The target is peptide methionine sulfoxide reductase MsrB.

Target sequence: MILQERKNKLSPQSYHITQEAGTEPPFTGPHLNEKRDGAFACVVCGQELFSSRAKYDSGSGWPSFYEPVIQDAVNVHEDMSHGMVRTEVICASCEAHLGHVFPDGPKPSGLRFCINGHALEFIPEE

Starting binder sequence: QSKRYYVMEFAFLSDRLKDSKKYLKSEEVESDKALAILNYLEKEFKELIRAFKRIGDKQSKKRVKILKEWLKEVKELRRAL

Here is the predicted structure of the unmutated complex.
């Protein structure tokens, strides 16, 4: 199956992040300083997840976005023990772990999608 | 932001301290990234201390004590650079 073949080719870092729900240390992952126009796709399945248009500098040490390209690109799992804030963000297509969402983001959404760089592949606009 | 938001941040940052210590001990450590990590953790821990002090209940007071210990760890890690 093409998906399993892609999982088998993941770097150790990308596998740990996406398949084992890991988090890269802040400021260490790729894409933090990516400023070009383009798309950020799931490193596992290739689904487009975020646009450079939604990317901003949060100061948190991870790539940060205020919204996905479409709402259904990701799923958010609620953590009921932590109240109303949705925390885990996964790829809606392949269920890869991507990162977390916080309610401290900029307008218009008020959300900060804090995404591991090793979960993303950048596809520049050309 | 609610108490529950800060409890979530506390749990998240607990794990980030652990991950950061692992990176700082690794062969891949870079000085500028190490400083950025330590500055980030110090800032976040101080913000949480202020938030939990405002809340002031017994659990929040315990979290303040833990956060102060984490700030001490950050200070020690910075000296080791």
């Amino acid at each position: 199956m093409i998906l399993q073949e892609r999982k088998n080719k993941l770097s150790p870092q990308s596998y740990h992040i996406t398949q084992e729900a890991g988090t890269e240390p802040p400021f260490t992952g790729p894409h933090l300083n990516e400023k070009r126009d383009g798309a950020f796709a799931c490193v596992v399945c290739g689904q487009e997840l975020f646009s450079s248009r939604a990317k901003y500098d949060s100061g948190s040490g991870w790539p940060s976005f205020y919204e996905p390209v479409i709402q259904d690109a990701v799923n958010v799992h609620e953590d009921m023990s932590h109240g109303m804030v949705r925390t885990e963000v996964i790829c809606a297509s392949c269920e890869a772990h991507l990162g977390h969402v916080f309610p401290d983001g900029p307008k218009p959404s008020g959300l900060r999608f804090c995404i591991n760089g090793h979960a993303l592949e950048f596809i520049p606009e050309e | 932001q609610s108490k529950r938001y800060y409890v979530m941040e506390f749990a998240f940052l607990s794990d980030r301290l652990k991950d950061s210590k692992k990176y700082l001990k690794s062969e891949e450590v870079e000085s500028d990234k190490a400083l950025a990590i330590l500055n980030y953790l110090e800032k976040e821990f101080k913000e949480l201390i202020r938030a939990f002090k405002r809340i002031g209940d017994k659990q929040s007071k315990k979290r303040v004590k833990i956060l102060k210990e984490w700030l001490k760890e950050v200070k020690e890690l910075r000296r080791a650079l």

All structures and binding outcomes here are computed predictions, and none has been measured in an experiment.

The first round makes the edit K33E in the binder's second helix, where the lysine only grazes F27 and T28 of the target. Is the K33E variant a weaker or stronger partner? Far weaker, the prediction says, and it cannot be placed on the target with any confidence. Such light contacts do not explain so large a loss, although reversing a charge may disturb the surrounding surface. The starting design remains the parent, meaning the best design so far and the one that receives the next edit.

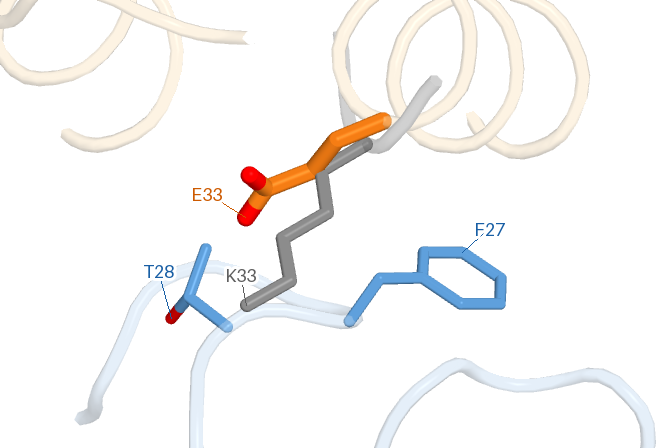
Binder edit K33E, laid onto the parent's pose, with the old side chain in gray, the new one in orange and target residues F27 and T28 in blue. Dashes in these pictures mark polar contacts in a single prediction; the discussion ignores those that don't recur across predictions.

What happens to affinity when Y23Q replaces a tyrosine in the binder's first helix that rests against the target's P25 and T28? Predicted affinity falls sharply, and the edit is dropped. No reliable bound arrangement emerges. Aromatic rings stack well on proline, and glutamine probably lacks the broad, flat face needed to cover this part of the target's loop.

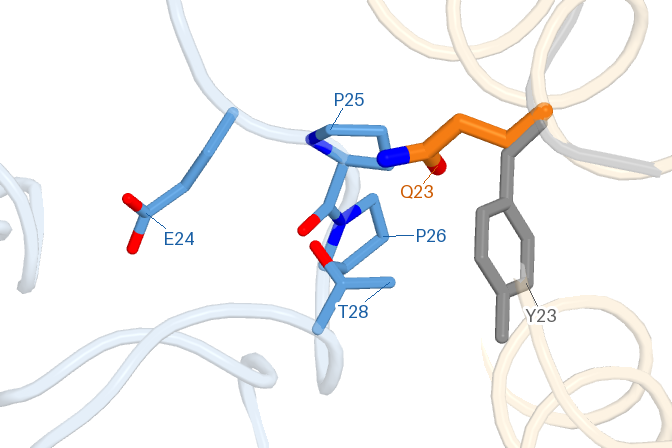
Binder edit Y23Q, overlaid on the parent's pose, with target residues E24, P25, P26 and T28.

R16Y changes a first-helix arginine that lies against T23 and W62 of the target. Is this edit positive, negative or null for affinity? Strongly negative, as modelled, so the parent keeps its arginine. The variant finds no well-defined place on the target. Arginine is long but can bend, whereas a stiff tyrosine ring may be unable to avoid crowding the target's W62.

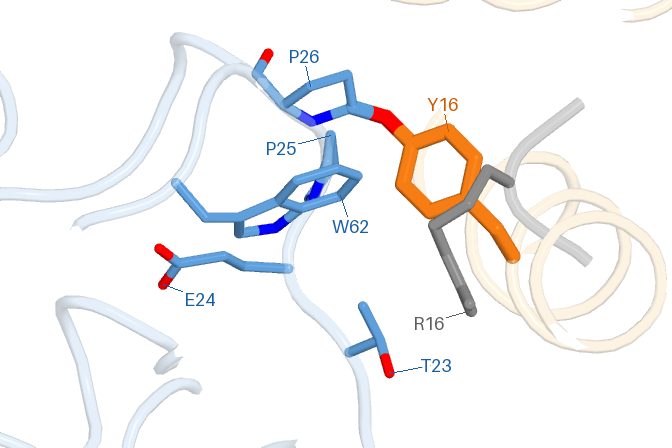
Binder edit R16Y among target residues T23, E24, P25, P26 and W62.

A11S adds a hydroxyl to a first-helix alanine that has no consistent contact with the target. Does it make a weaker or stronger partner? Stronger, according to the prediction, and this variant becomes the parent. The new serine sits against the target's M84 and forms a hydrogen bond to the backbone of its V85, while the binder's M8 gains contact with target P103. Loops often leave backbone groups free to pair, and a small hydroxyl plausibly secures this one without pushing it away.

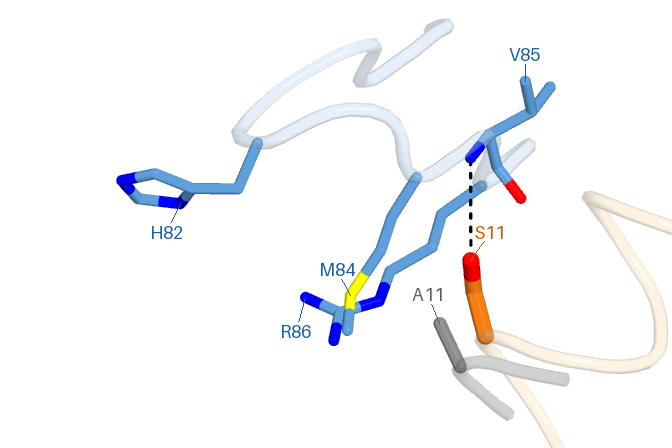
Binder edit A11S beside target residues H82, M84, V85 and R86.

How does affinity respond when Y23D puts aspartate in place of the binder tyrosine that covers the target's P25 and T28? Computed affinity drops far below that of the parent, which is retained. The model gives no dependable complex. Aspartate is short, charged and costly to remove from water. Since glutamine also fares badly here, loss of the ring is the simplest explanation for both results.

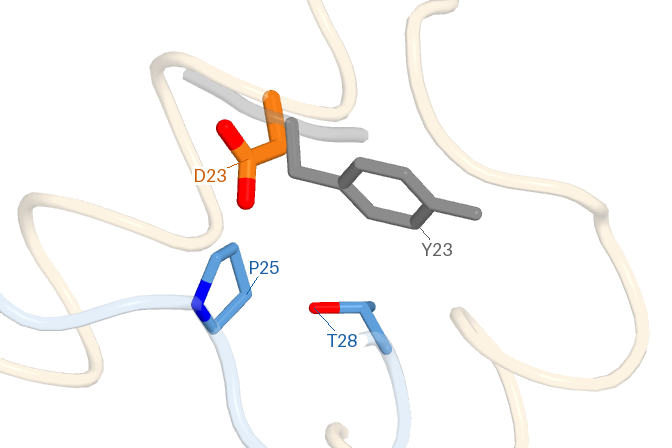
Binder edit Y23D, superimposed on the parent's pose, with target residues P25 and T28.

M8E alters a first-helix methionine nestled among the target's V85, F102 and P103. Does it rate as positive, negative or null? Negative for predicted affinity, by a wide margin, and methionine stays. Where the variant would sit is left uncertain. These target side chains form a nonpolar patch that suits a flexible, oily residue, and glutamate would probably have to bury its charge there without compensation.

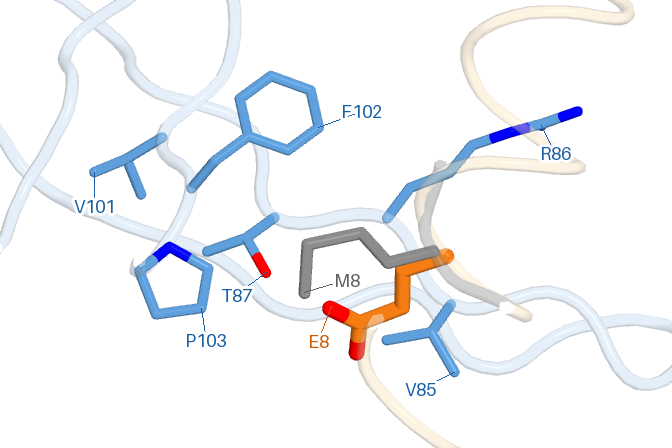
Binder edit M8E, laid onto the parent's pose, with target residues V85, R86, T87, V101, F102 and P103.

F12V shrinks a first-helix phenylalanine that meets the rings of the target's W62, H100 and F102. Is the resulting binder weaker or stronger? It is predicted to be much weaker and is set aside. No convincing binding geometry is found. Valine is still hydrophobic, but it is likely too short to reach into this aromatic cluster, and its branching close to the backbone is also less favorable in a helix.

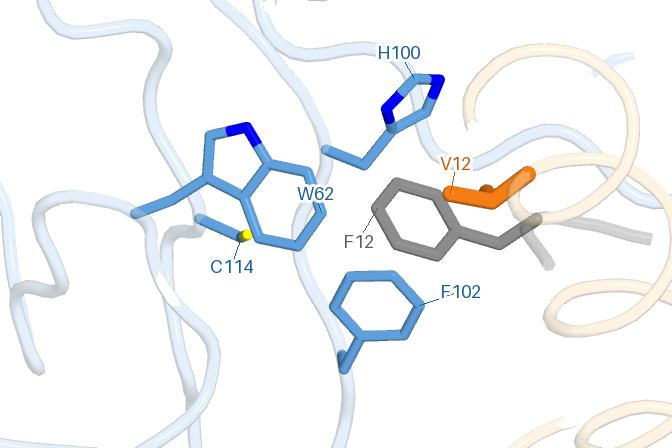
Binder edit F12V with target residues W62, H100, F102 and C114.

What happens to affinity with F12Y, which keeps the binder ring that touches target W62, H100 and F102 but adds a hydroxyl at its tip? Modelled affinity falls steeply, so phenylalanine is kept. The variant has no trustworthy placement. The pocket may lack either the room or a hydrogen-bond partner for the extra oxygen. An edit that looks conservative in a sequence can be drastic when the side chain points into a snug site.

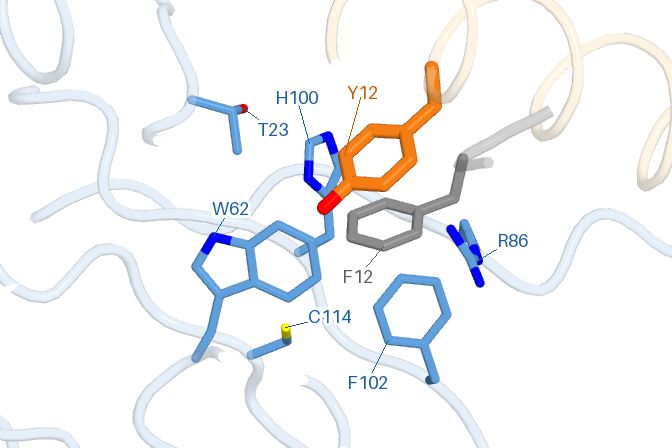
Binder edit F12Y surrounded by target residues T23, W62, R86, H100, F102 and C114.

D19K reverses the charge of a first-helix aspartate that just brushes the target's T23 and P25. Is the effect on affinity positive, negative or null? Heavily negative, in the prediction, and the parent stands. The model cannot settle on a bound structure. The aspartate's faint contacts do not account for this, though a short hydrogen-bond acceptor may suit the edge of this loop better than a long, positive side chain.

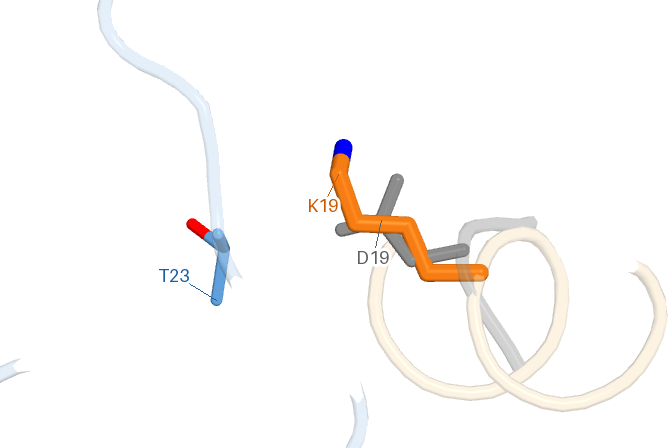
Binder edit D19K next to target residue T23.

F12G removes the whole side chain that the binder sets against the target's W62, H100 and F102. Is this variant a weaker or stronger partner? Far weaker, as computed, and it goes no further. Its position on the target is unresolved. Glycine presumably leaves the aromatic pocket empty and may loosen the helix too. Together with the valine and tyrosine rounds, this suggests that the site needs both the size of phenylalanine and its nonpolar tip.

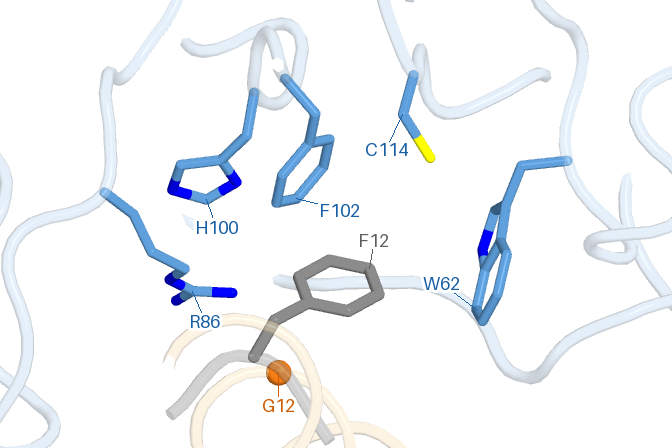
Binder edit F12G with target residues W62, R86, H100, F102 and C114.

What becomes of affinity when A36W swaps a second-helix alanine, which touches the target's F27, for tryptophan? Predicted affinity falls a long way, and the edit is discarded. No credible complex results. Two aromatic rings can pack well together, but only at a suitable distance and angle. Tryptophan carries its rigid bulk close to the helix and may wedge the binder away from the target's F27.

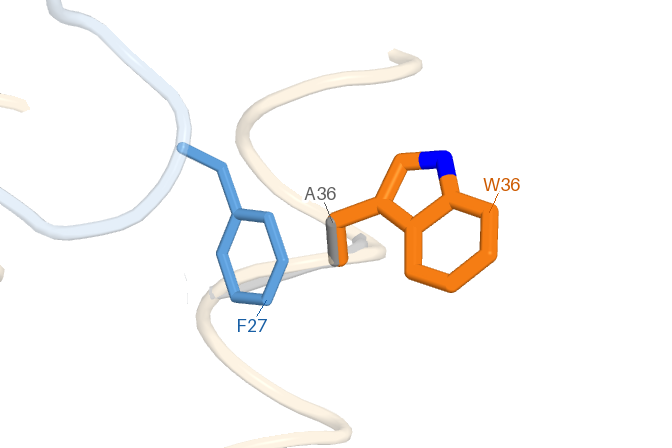
Binder edit A36W, overlaid on the parent's pose, beside target residue F27.

I37K places lysine where a second-helix isoleucine leans on the target's P26. Should it count as positive, negative or null for affinity? Very negative, the model indicates, and isoleucine stays in the parent. The variant does not dock in any reliable way. A compact hydrocarbon side chain is a good match for a proline ring, and lysine probably gives up that close fit while bringing charge to a nonpolar contact.

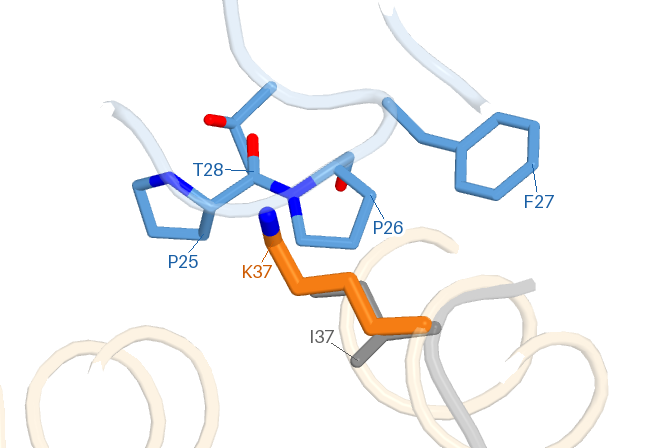
Binder edit I37K, superimposed on the parent's pose, with target residues P25, P26, F27 and T28.

A36K puts lysine one position earlier, replacing the binder alanine that contacts target F27. Is the binder now a weaker or stronger partner? Stronger, by prediction, and the new parent carries A36K along with A11S. The lysine lies against the same target residue, F27. Its flexible hydrocarbon stem may cover more of the ring than alanine does while leaving the charged tip in water, an adjustment that the rigid tryptophan presumably cannot make.

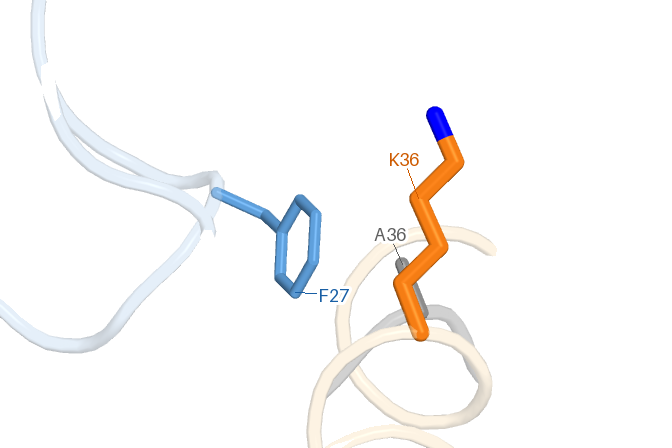
Binder edit A36K beside target residue F27.

What happens to affinity when Y40R replaces a second-helix tyrosine that fits against the target's P26, F27 and W62? Computed affinity drops severely, leaving the parent unchanged. The bound arrangement becomes too uncertain to interpret. The tyrosine appears to bridge the target's proline-rich loop and its W62. Arginine can stack on aromatic rings too, but its narrow chain and charged end probably fill this largely nonpolar space poorly.

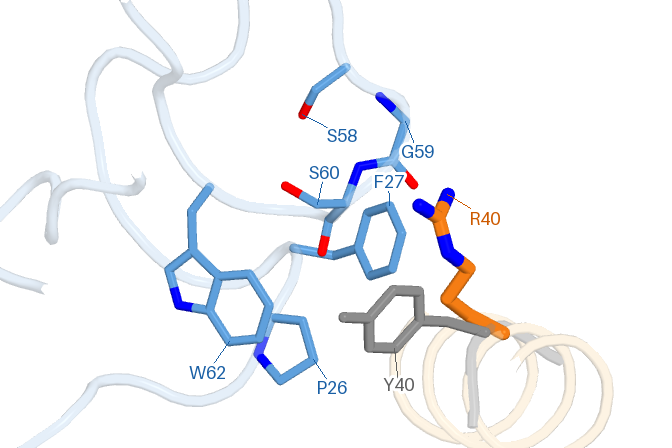
Binder edit Y40R, laid onto the parent's pose, with target residues P26, F27, S58, G59, S60 and W62.

R16A trims the binder arginine that, in the current parent, forms a hydrogen bond to target T23 and presses against both T23 and W62. Is that positive, negative or null for affinity? Strongly positive, as modelled, and the edit joins A11S and A36K in the parent. Alanine still touches the target's W62. New contacts also appear elsewhere: binder R4 with target V85, binder M8 with target T87, and binder F12 with target T23. A likely reading is that the arginine props the first helix away from the surface, and that letting the helix settle is worth more than the lost hydrogen bond.

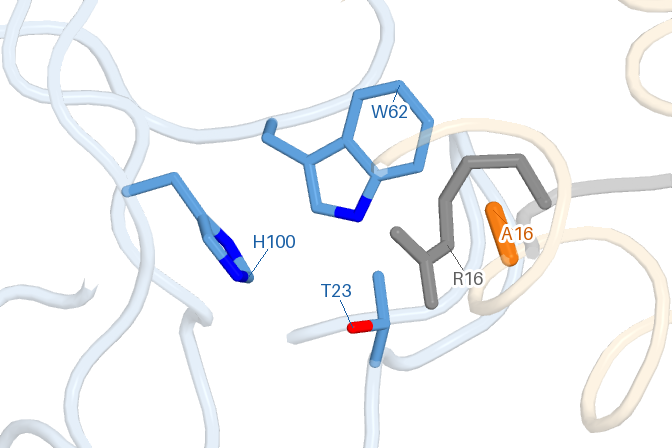
Binder edit R16A with target residues T23, W62 and H100.

A16M lengthens that same binder alanine, which now rests on the target's W62. Does methionine give a weaker or stronger partner? A much weaker one, the prediction says, so alanine is retained. No clear binding mode is recovered. Methionine is flexible and uncharged, which points to size as the probable difficulty. Arginine, tyrosine and methionine differ widely in chemistry, yet all are large and all fare worse here than alanine.

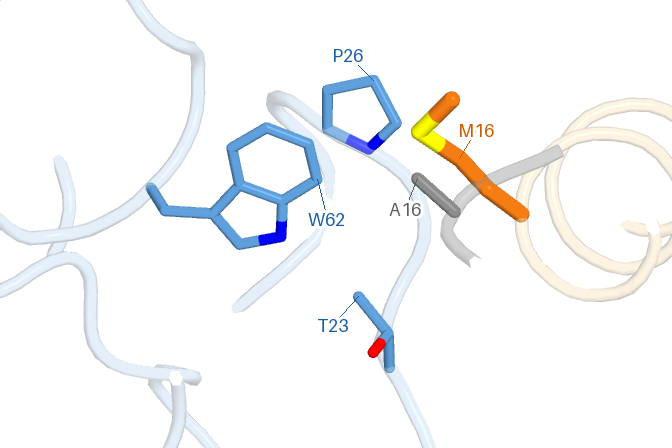
Binder edit A16M near target residues T23, P26 and W62.

E9V replaces a first-helix glutamate that touches the target's F102 and forms a salt bridge with its R112, but also lies near its negatively charged D104. What happens to affinity? Predicted affinity holds about steady, and the parent keeps glutamate. Valine preserves the contact with target F102 and has neither charge interaction. Losing an attraction and a repulsion together may roughly cancel, so a salt bridge is best judged along with the other charges around it.

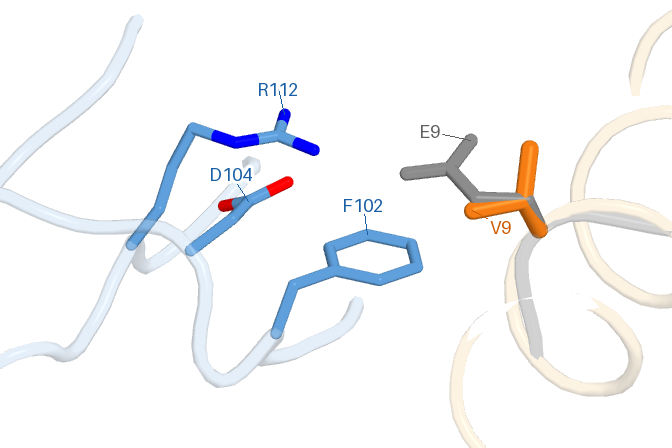
Binder edit E9V with target residues F102, D104 and R112.

S20L enlarges a first-helix serine that only skims the target's P25 and P26. Is it positive, negative or null for affinity? The computed effect is large and negative, and the edit is not kept. Leucine makes no lasting contact with the target. Further along the helix, binder E9 loses both its salt bridge to target R112 and its proximity to target D104, while binder F12 loses touch with target C114. The larger side chain may shift how the whole helix sits, disturbing distant contacts while adding none of its own.

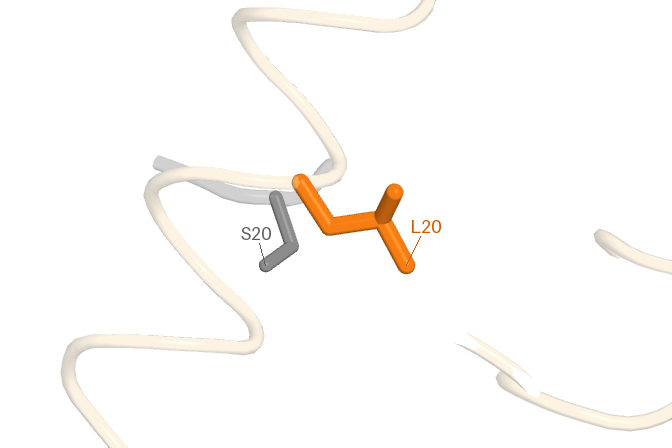
Binder edit S20L, with the parent laid onto the variant's pose and no target residue close enough to be drawn.

Which design comes out best overall? It is the one carrying A11S, R16A and A36K. Its predicted binding is far better than that of the starting design, and its interface is modelled with confidence.

Final binder sequence: QSKRYYVMEFSFLSDALKDSKKYLKSEEVESDKALKILNYLEKEFKELIRAFKRIGDKQSKKRVKILKEWLKEVKELRRAL

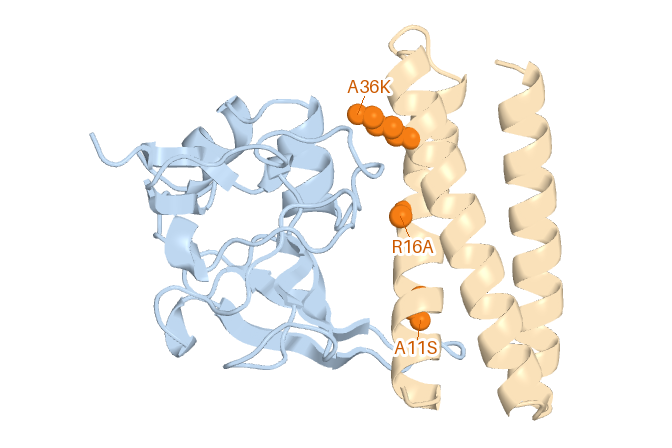
The whole final complex, with the target in pale blue, the binder in pale orange and the side chains that differ from the start as orange spheres.

What, then, does this target want from a binder? The predictions favor a first helix that lies close to the surface, with phenylalanine at position 12 among the target's W62, H100 and F102, and a nonpolar methionine at position 8 against the target's V85, F102 and P103. They favor small side chains nearby: serine at 11 to pair with the backbone of target V85, alanine at 16 beside target W62, and serine over leucine at 20. Position 9 accepts either glutamate or valine.

Along the target's loop from P25 to T28, the predictions favor tyrosines at binder positions 23 and 40, a hydrophobic isoleucine at 37, and a flexible lysine at 36 against target F27. They also favor keeping the binder's D19 and K33. In the final model, D19 forms hydrogen bonds to target H16 and the backbone of target T23, and K33 rests on target T28.

The changes that the predictions disfavor are charge reversal at binder positions 19 and 33, large side chains at 16 and 20, a bulky ring at 36, and a smaller or hydroxyl-bearing residue at 12. They likewise disfavor charged replacements at 8, 37 and 40, and a polar side chain without a ring at 23.